# Nanobody variants against a bacterial DUF2200 domain-containing protein

Target sequence: MNARLFAMRFADLYPAYVNKAEGKGRTRDEVDTIIAYATGVSSEDLHALVEDPESSTTVGEFFDQATLPANAHLITGSVCGVKVQEVDDPTMKKIRILDELIDELAKGKAMEKILR

Starting nanobody, numbered sequentially along the chain: QVQLVESGGGSVQAGGSLRLSCVASGDTDDLLMMGWFRQAPGKEREGVAALLTQISGAYYADSVKGRFTVSLDNAKNTVYLQMNSLKPEDTALYYCAALAPGGNFLRAVGGIDYWGQGTQVTVSA

This is the structural model for those sequences.
């Protein structure tokens, strides 16, 4: 059980994605687009969460409610030694899928290839 | 129980580079974050860089962004800090740190579960 990761504020996790992308010359806008694609959360709702210092939305809550894209089954790969397609926990799987897509962005993959 | 052992500190001239290493041993499977803090003489210990062990991504203090890179080798349970373009103000004792689940962002020194002994970095003008 990844209870402690799920208990993090989503607003505290989000900068890690942005930092990874920006460290490779990619942009926050590209990160936000990928998050919207992977989770079904609008950019407006995303910004409301991450820009509100009072937001208490946890990682577990955010991803529990996320809707994966229709082509989510095409998203495969390994991040942190874990194969995304082999993750059993539904919420953790959503997290791993997003992590894979951000990793692809950081490695220079074109947005149209990331957004399957 | 987790033990953290740093290495790689030393003296360099401004503009130089150093690579710090921190080997973690013991019950490392439950760690949420690993990273680096530093403490200069007369100052409070401050967070430098950290990463999540279960997903990719990293956090950096503004003063080191673009110059320092934190990374993890899971096979060796080793976190690294690559320090480039070093400045005299980077002079400090650098500590490896690990945070078990439930901790705060790296700025919360009181939330760190495990500390290394520290390794000195000295940057001459």
């Amino acid at each position: 059980m990844n209870a402690r990761l799920f208990a993090m504020r989503f607003a505290d996790l989000y900068p890690a994605y942005v930092n990874k992308a920006e460290g490779k010359g990619r942009t926050r806008d590209e990160v936000d687009t990928i998050i919207a694609y992977a989770t079904g959360v609008s950019s407006e709702d995303l910004h409301a969460l991450v820009e509100d210092p009072e937001s208490s939305t946890t990682v577990g809550e955010f991803f529990d409610q996320a809707t994966l894209p229709a082509n989510a089954h095409l998203i495969t790969g390994s991040v942190c030694g874990v194969k995304v397609q082999e993750v059993d926990d539904p919420t953790m799987k959503k997290i791993r899928i997003l992590d894979e897509l951000i990793d692809e962005l950081a490695k220079g993959k074109a947005m149209e290839k990331i957004l399957r | 129980q987790v033990q953290l052992v740093e290495s790689g500190g030393g003296s360099v001239q401004a503009g130089g580079s150093l690579r710090l290493s921190c080997v973690a041993s013991g019950d490392t499977d439950d760690l949420l974050m690993m990273g680096w803090f530093r403490q200069a003489p007369g100052k409070e210990r401050e967070g430098v860089a950290a990463l999540l062990t279960q997903i990719s991504g990293a956090y950096y203090a503004d003063s080191v962004k673009g110059r320092f890179t934190v990374s993890l080798d899971n096979a060796k349970n080793t976190v690294y800090l690559q320090m480039n373009s070093l400045k005299p103000e980077d002079t400090a004792l650098y500590y490896c740190a690990a945070l078990a689940p439930g901790g705060n962002f790296l700025r919360a020194v009181g939330g760190i579960d495990y500390w290394g002994q520290g390794t000195q970095v000295t940057v001459s003008a």

All structures and effects on binding were predicted computationally rather than measured.

## Y59R

Binder Tyr59, in CDR2, packed against target Asp12 and Ala16 and hydrogen-bonded to the Asp12 backbone. The Y59R mutant was predicted to bind far less avidly than the working design, initially the starting sequence. No reliable complex emerged, perhaps because a flexible, charged chain substituted poorly for a ring against this helix.

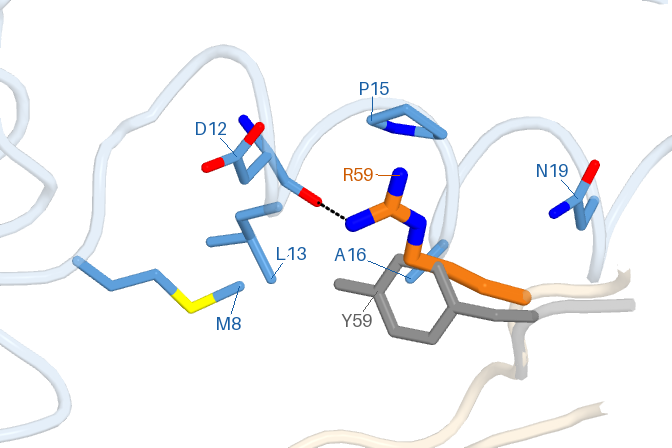
Y59R near target Asp12 and Ala16, with the old side chain gray, the new one orange and target residues blue. Throughout, dashed lines are the polar contacts of just the one model drawn; a bond that most other predictions lack is treated as absent in the text.

## S56G

Binder Ser56, in CDR2, hydrogen-bonded to target Lys20 and Asp99 and packed against Lys20. With S56G in place, the binder appeared to match the working design in predicted binding, and the edit was not kept. Gly56 retained a backbone bond to Asp99, and binder Leu52 gained packing against target Met8. The serine hydroxyl seemed dispensable.

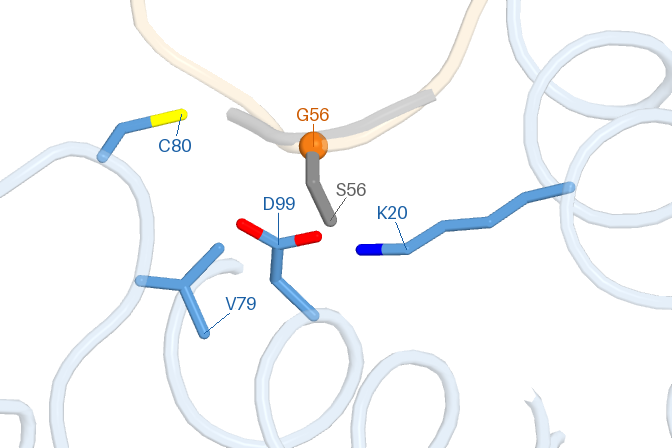
S56G near target Lys20 and Asp99.

## G57R

Binder Gly57, in CDR2, only grazed target Ala16 and Lys20. When G57R was introduced, the predicted verdict was severe impairment. The complex could not be modelled confidently, suggesting too little room for a long side chain.

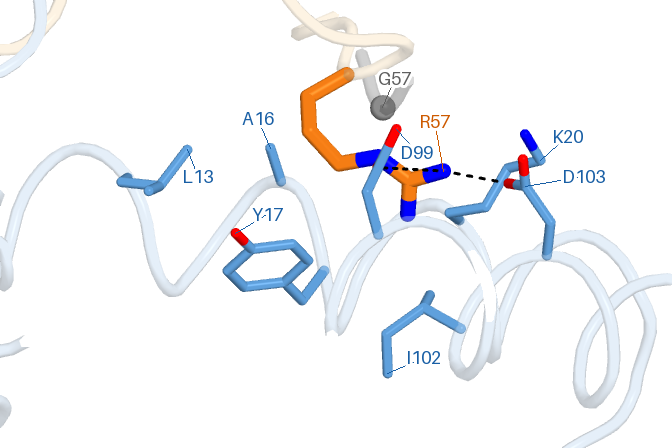
G57R near target Ala16, Tyr17 and Lys20.

## L52I, Q54R, G103Y and G110D

In CDR2, binder Leu52 lightly touched target Met8 and Leu13, and Gln54 made a backbone hydrogen bond to target Arg96. Binder Gly103 and Gly110, in CDR3, had no stable contacts. This variant was expected to bind less avidly than the working design. Ile52 packed against Met8, and Arg54 kept the backbone bond while reaching target Met1; the CDR3 replacements made no lasting contact. Binder Ser56 lost its backbone bond to target Asp99, a possible cost attributable to no single edit.

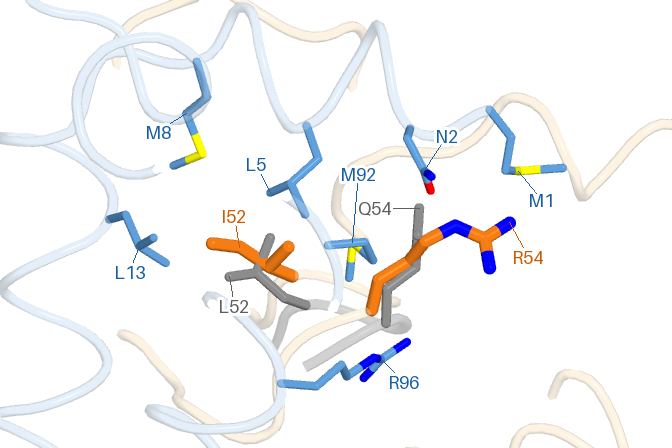
Q54R and L52I near target Met1, Met8 and Arg96.

## L32Y, L52F, Y59V and P101N

Binder Leu32 (CDR1) and Pro101 (CDR3) rested against target Leu5 and Arg4, respectively, while Leu52 grazed target Met8 and Leu13, and Tyr59 covered target Asp12 and Ala16. With these edits, the binder roughly matched the working design in predicted binding, and they were not kept.

Phe52 packed against Leu5, Met8, Leu13 and Ala16, and Tyr32 against Arg4. Val59 retained only Ala16, and Asn101 scarcely reached Arg4. Binder Lys65 and Asn104 gained hydrogen bonds to target Asn19 and Asp12, respectively, while binder Ser56 lost one to target Asp99. Broader hydrophobic packing may have offset the losses.

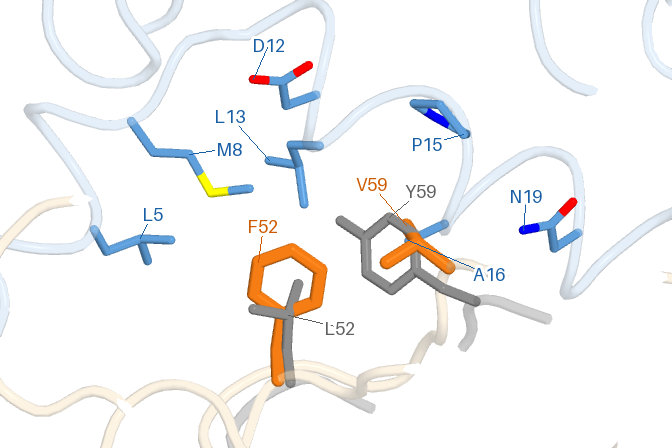
Y59V and L52F near target Leu5, Met8, Leu13 and Ala16.

## Y59F

Besides packing on target Asp12 and Ala16, binder Tyr59 hydrogen-bonded to the Asp12 backbone. For Y59F, the predicted verdict was essentially no change, and tyrosine stayed. Phe59 lost that bond but packed against target Leu13 and Ala16, suggesting that the ring mattered more than its hydroxyl.

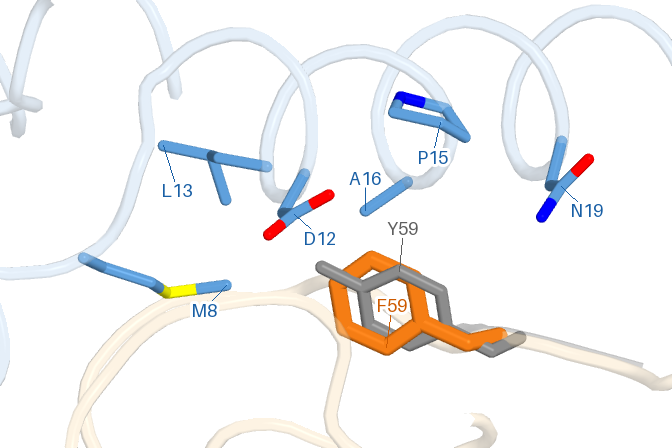
Y59F near target Asp12, Leu13 and Ala16.

## L32E, L52I, T53S and F105Y

Binder Leu32 packed against target Leu5, while Leu52 brushed target Met8 and Leu13, and Thr53 (CDR2) brushed target Cys80. Binder Phe105 (CDR3) had no stable contact. This variant was predicted to bind far less avidly than the working design. It yielded no dependable pose. Placing a carboxylate against Leu5 was a plausible cost, although that edit was not isolated.

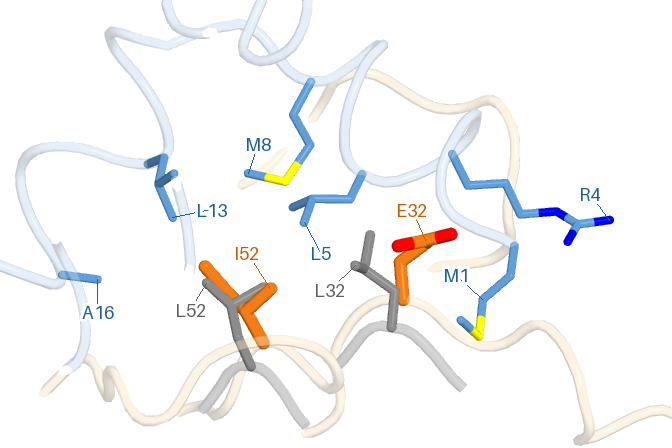
L32E and L52I near target Leu5, Met8 and Leu13.

## L52E, G57I, Y59H and G102S

Binder Tyr59 lay against target Asp12 and Ala16. Binder Leu52, Gly57 and Gly102 (CDR3) made only marginal contacts, with target residues including Met8, Lys20 and Arg4, respectively. With these edits, the binder was predicted to underperform the working design badly. Its placement was uncertain; charge beside a hydrophobic patch and bulk at position 57 could both have contributed.

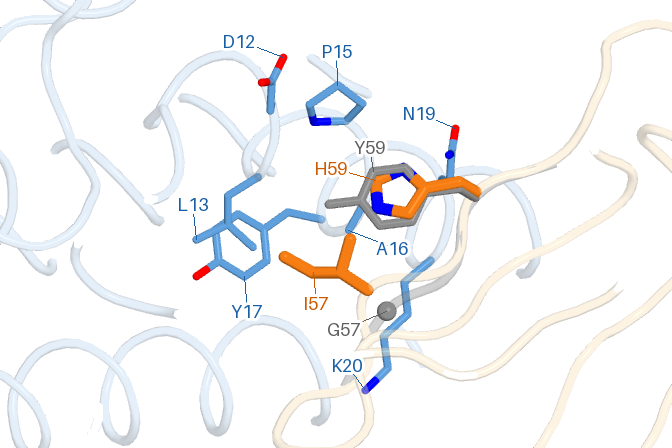
Y59H and G57I, laid onto the earlier design's pose, near target Asp12, Ala16 and Lys20.

## S56H

Binder Ser56 bridged target Lys20 and Asp99 through hydrogen bonds. When S56H was introduced, the predicted verdict was impairment. His56 still bonded to Asp99 and packed against Lys20, Asp99 and target Asp103, but lost the Lys20 bond. Glycine had lost that bond harmlessly, so the contacts did not explain the result.

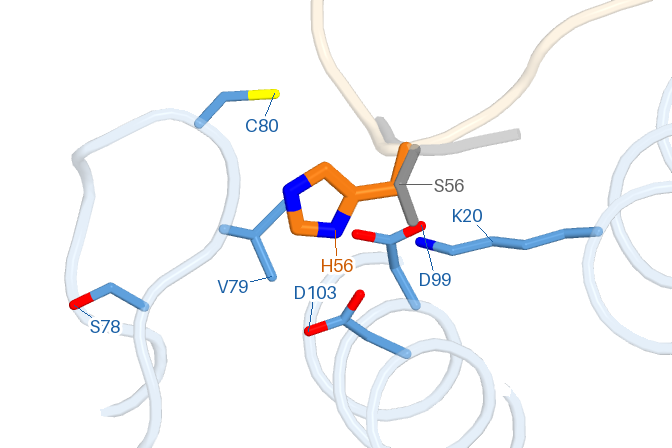
S56H near target Lys20, Asp99 and Asp103.

## G57A

Binder Gly57 sat just within reach of target Ala16 and Lys20. The G57A mutant was expected to bind less avidly than the working design. Ala57 only grazed target Leu13, Ala16 and Asp99, and binder Ser56 stopped packing against Lys20. Even a methyl group apparently disturbed the fit of the loop.

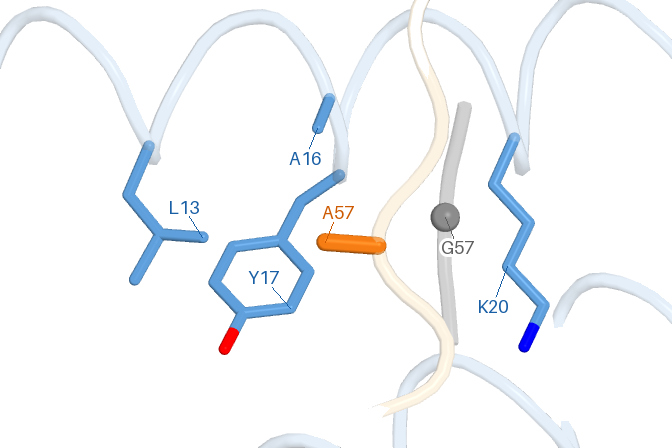
G57A near target Leu13, Ala16 and Lys20.

## S56R, A58G, A100P and F105L

Binder Ser56 engaged target Lys20 and Asp99, and Ala58 (CDR2) made a backbone hydrogen bond to target Asn19. In CDR3, binder Ala100 grazed target Arg4, while Phe105 had no stable contact. With these edits, the binder was predicted to outbind the working design by a wide margin, and it became the new working design.

Arg56 formed salt bridges with target Asp99, Glu100 and Asp103, packed against target Val79 and hydrogen-bonded to the target Ser78 backbone. It also made backbone bonds with Lys20 and Asp99. Gly58 kept the Asn19 bond, whereas Pro100 and Leu105 made no lasting contact. Binder Asp30 gained a backbone bond to Arg4 and Leu52 packed against target Met8, while binder Ile55 lost its Asp99 packing.

Arginine's reach and charge plausibly suited the acidic cluster, despite the nearby positive charges of target Lys20 and Lys107, but its contribution was not isolated.

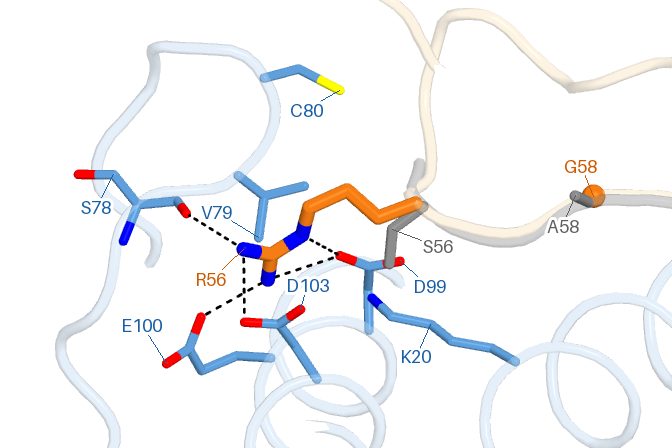
S56R and A58G, with target Lys20, Asp99, Glu100 and Asp103.

## G58A

Binder Gly58 hydrogen-bonded through its backbone to target Asn19. For the G58A reversion, the predicted verdict was impairment. Ala58 kept that bond, but binder Arg56 lost its backbone bond to target Lys20. Glycine therefore appeared to contribute in this background, perhaps by letting the loop settle around Arg56.

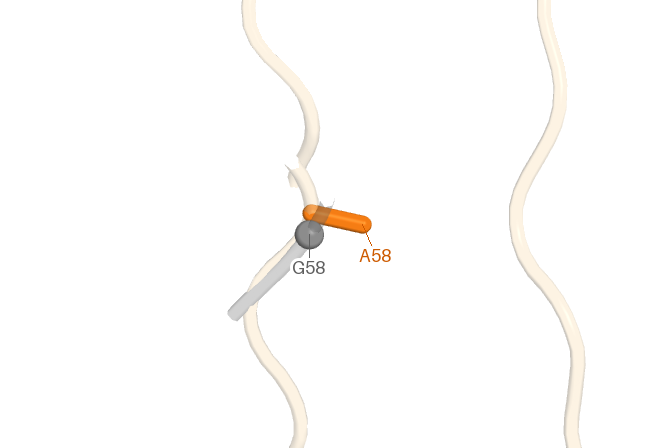
G58A, with no target residue close enough to be drawn.

## G103Y

In the working design, binder Gly103 made a backbone hydrogen bond to target Asp12. The G103Y mutant was predicted to bind more avidly and was carried forward as the working design. Tyr103 had no persistent target contact, so the contacts left the gain unexplained. The same edit had appeared in a disfavored combination earlier, showing how groups of edits and their background can obscure an individual effect.

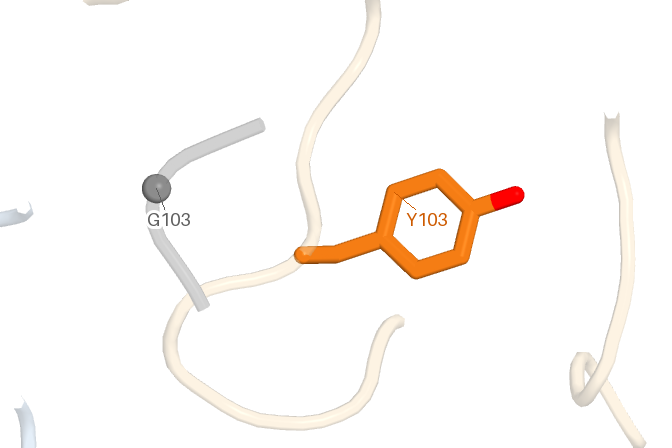
G103Y, with the old binder laid onto the new pose and no target residue close enough to be drawn.

## D30G, L32N, G58D and Y59L

Binder Asp30 (CDR1) and Gly58 made backbone bonds to target Arg4 and Asn19, respectively. Binder Leu32 packed against target Met1, Arg4 and Leu5, and Tyr59 against target Asp12, Pro15 and Ala16. With these edits, the binder fell far short of the working design in predicted binding.

Gly30 lost the Arg4 bond, Asn32 retained only Arg4, and Leu59 lost Asp12, although Asp58 kept the Asn19 bond. Binder Gln54 and Arg56 lost packing against Met1 and target Val79, respectively. These losses apparently outweighed gains elsewhere, including a salt bridge from binder Asp113 to Arg4.

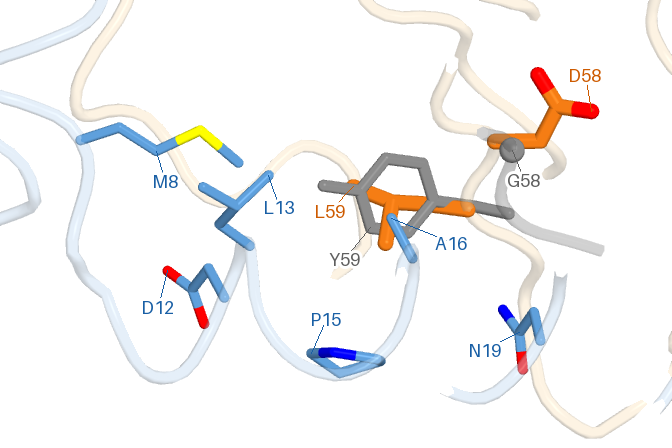
Y59L and G58D near target Asp12, Pro15, Ala16 and Asn19.

## L32Y, R56D, Y59R and G102R

Binder Arg56 paired with target Asp99, Glu100 and Asp103. Binder Leu32 and Tyr59 packed around target Leu5 and Ala16, respectively, and Gly102 grazed target Met8 and Asp12. When these edits were introduced, the predicted verdict was severe impairment. No credible pose was obtained. Asp56 would probably have been repelled by the acidic cluster, but Y59R had already been damaging alone.

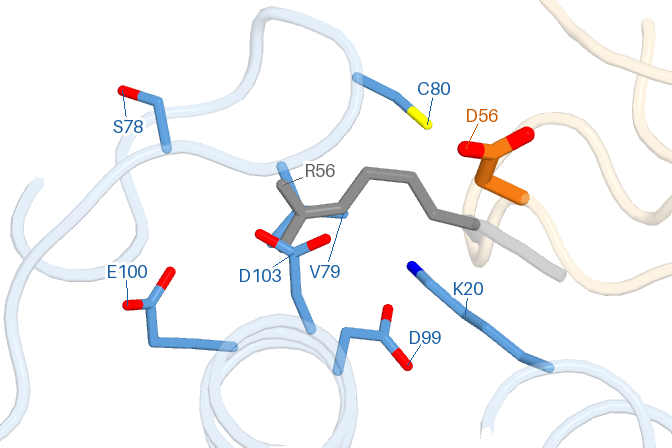
R56D near target Asp99, Glu100 and Asp103.

## G102A

Binder Gly102 lay at the edge of contact with target Met8 and Asp12. The G102A mutant was expected to bind less avidly than the working design. Ala102 made no stable contact, possibly because CDR3 needed glycine's flexibility to approach the target.

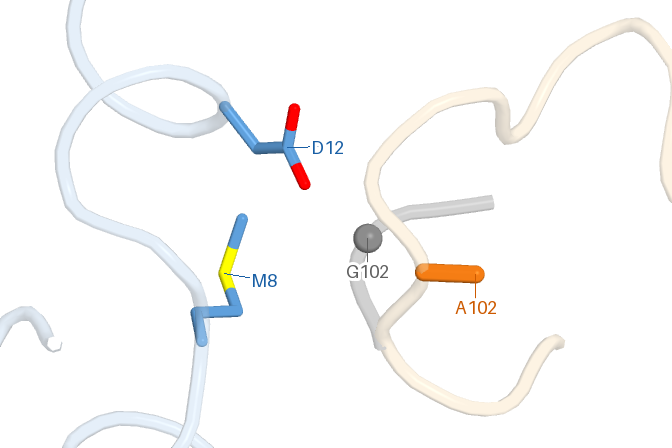
G102A near target Met8 and Asp12.

## L32I, G57D, Y59F and G102S

Binder Leu32 covered target Met1, Arg4 and Leu5, and Tyr59 covered target Asp12, Pro15 and Ala16. Binder Gly57 and Gly102 lightly touched the target near Lys20 and Met8, respectively. With these edits, the binder was predicted to underperform the working design greatly. The complex could not be placed reliably. The glycine replacements were likely causes, since alanine alone had been unfavorable at each site.

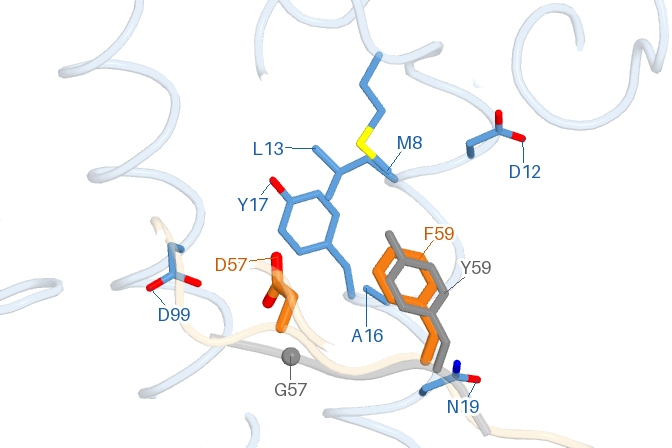
Y59F and G57D near target Asp12, Ala16 and Asp99.

## Y59Q

Binder Tyr59 lay across target Asp12, Pro15 and Ala16, bonding to the Asp12 backbone. For Y59Q, the predicted verdict was a large impairment. Gln59 merely brushed target Asn19, and binder Leu32, Gly58 and Pro101 lost contacts with target Met1, Asn19 and Arg4, respectively. Losing nonpolar packing here seemed to loosen the wider interface.

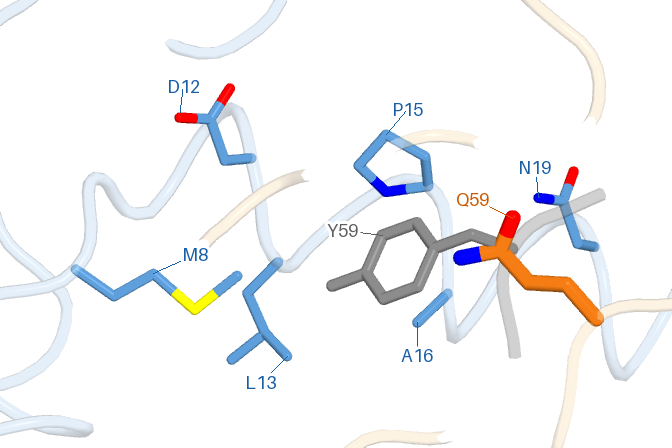
Y59Q near target Asp12, Pro15, Ala16 and Asn19.

## Final design and target preferences

The best design carried S56R, A58G, A100P, G103Y and F105L. It had a confidently modelled interface and was predicted to bind far better than the starting nanobody.

Final sequence: QVQLVESGGGSVQAGGSLRLSCVASGDTDDLLMMGWFRQAPGKEREGVAALLTQIRGGYYADSVKGRFTVSLDNAKNTVYLQMNSLKPEDTALYYCAALPPGYNLLRAVGGIDYWGQGTQVTVSA

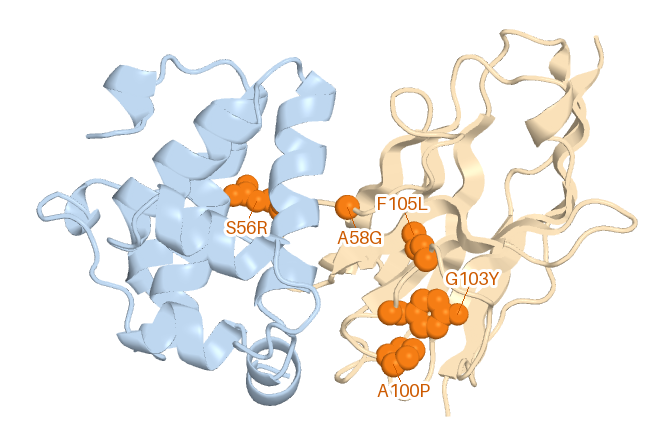
The final complex, with the target pale blue, the binder pale orange and side chains that differ from the start as orange spheres.

CDR2 carried most of the modelled interface. The predictions favored arginine at binder position 56, facing target Asp99, Glu100 and Asp103, together with glycines at 57 and 58. Position 59 suited tyrosine or phenylalanine against the helix around target Ala16; valine was tolerated in one combination. Binder Gln54 bonded to target Arg96, and Ile55 packed against target Leu13 and Tyr17.

Binder Leu32, Leu52 and Pro101 supplied nonpolar packing across target Met1, Arg4, Leu5 and Met8. Glycine was favored at binder position 102 and, without a clear structural reason, tyrosine at 103.

The predictions argued against adding side chains at binder positions 57, 58 or 102, against histidine at 56, and against arginine or glutamine at 59. Acidic residues at 32, 52 or 56 also looked unfavorable, although they were tested only alongside other edits.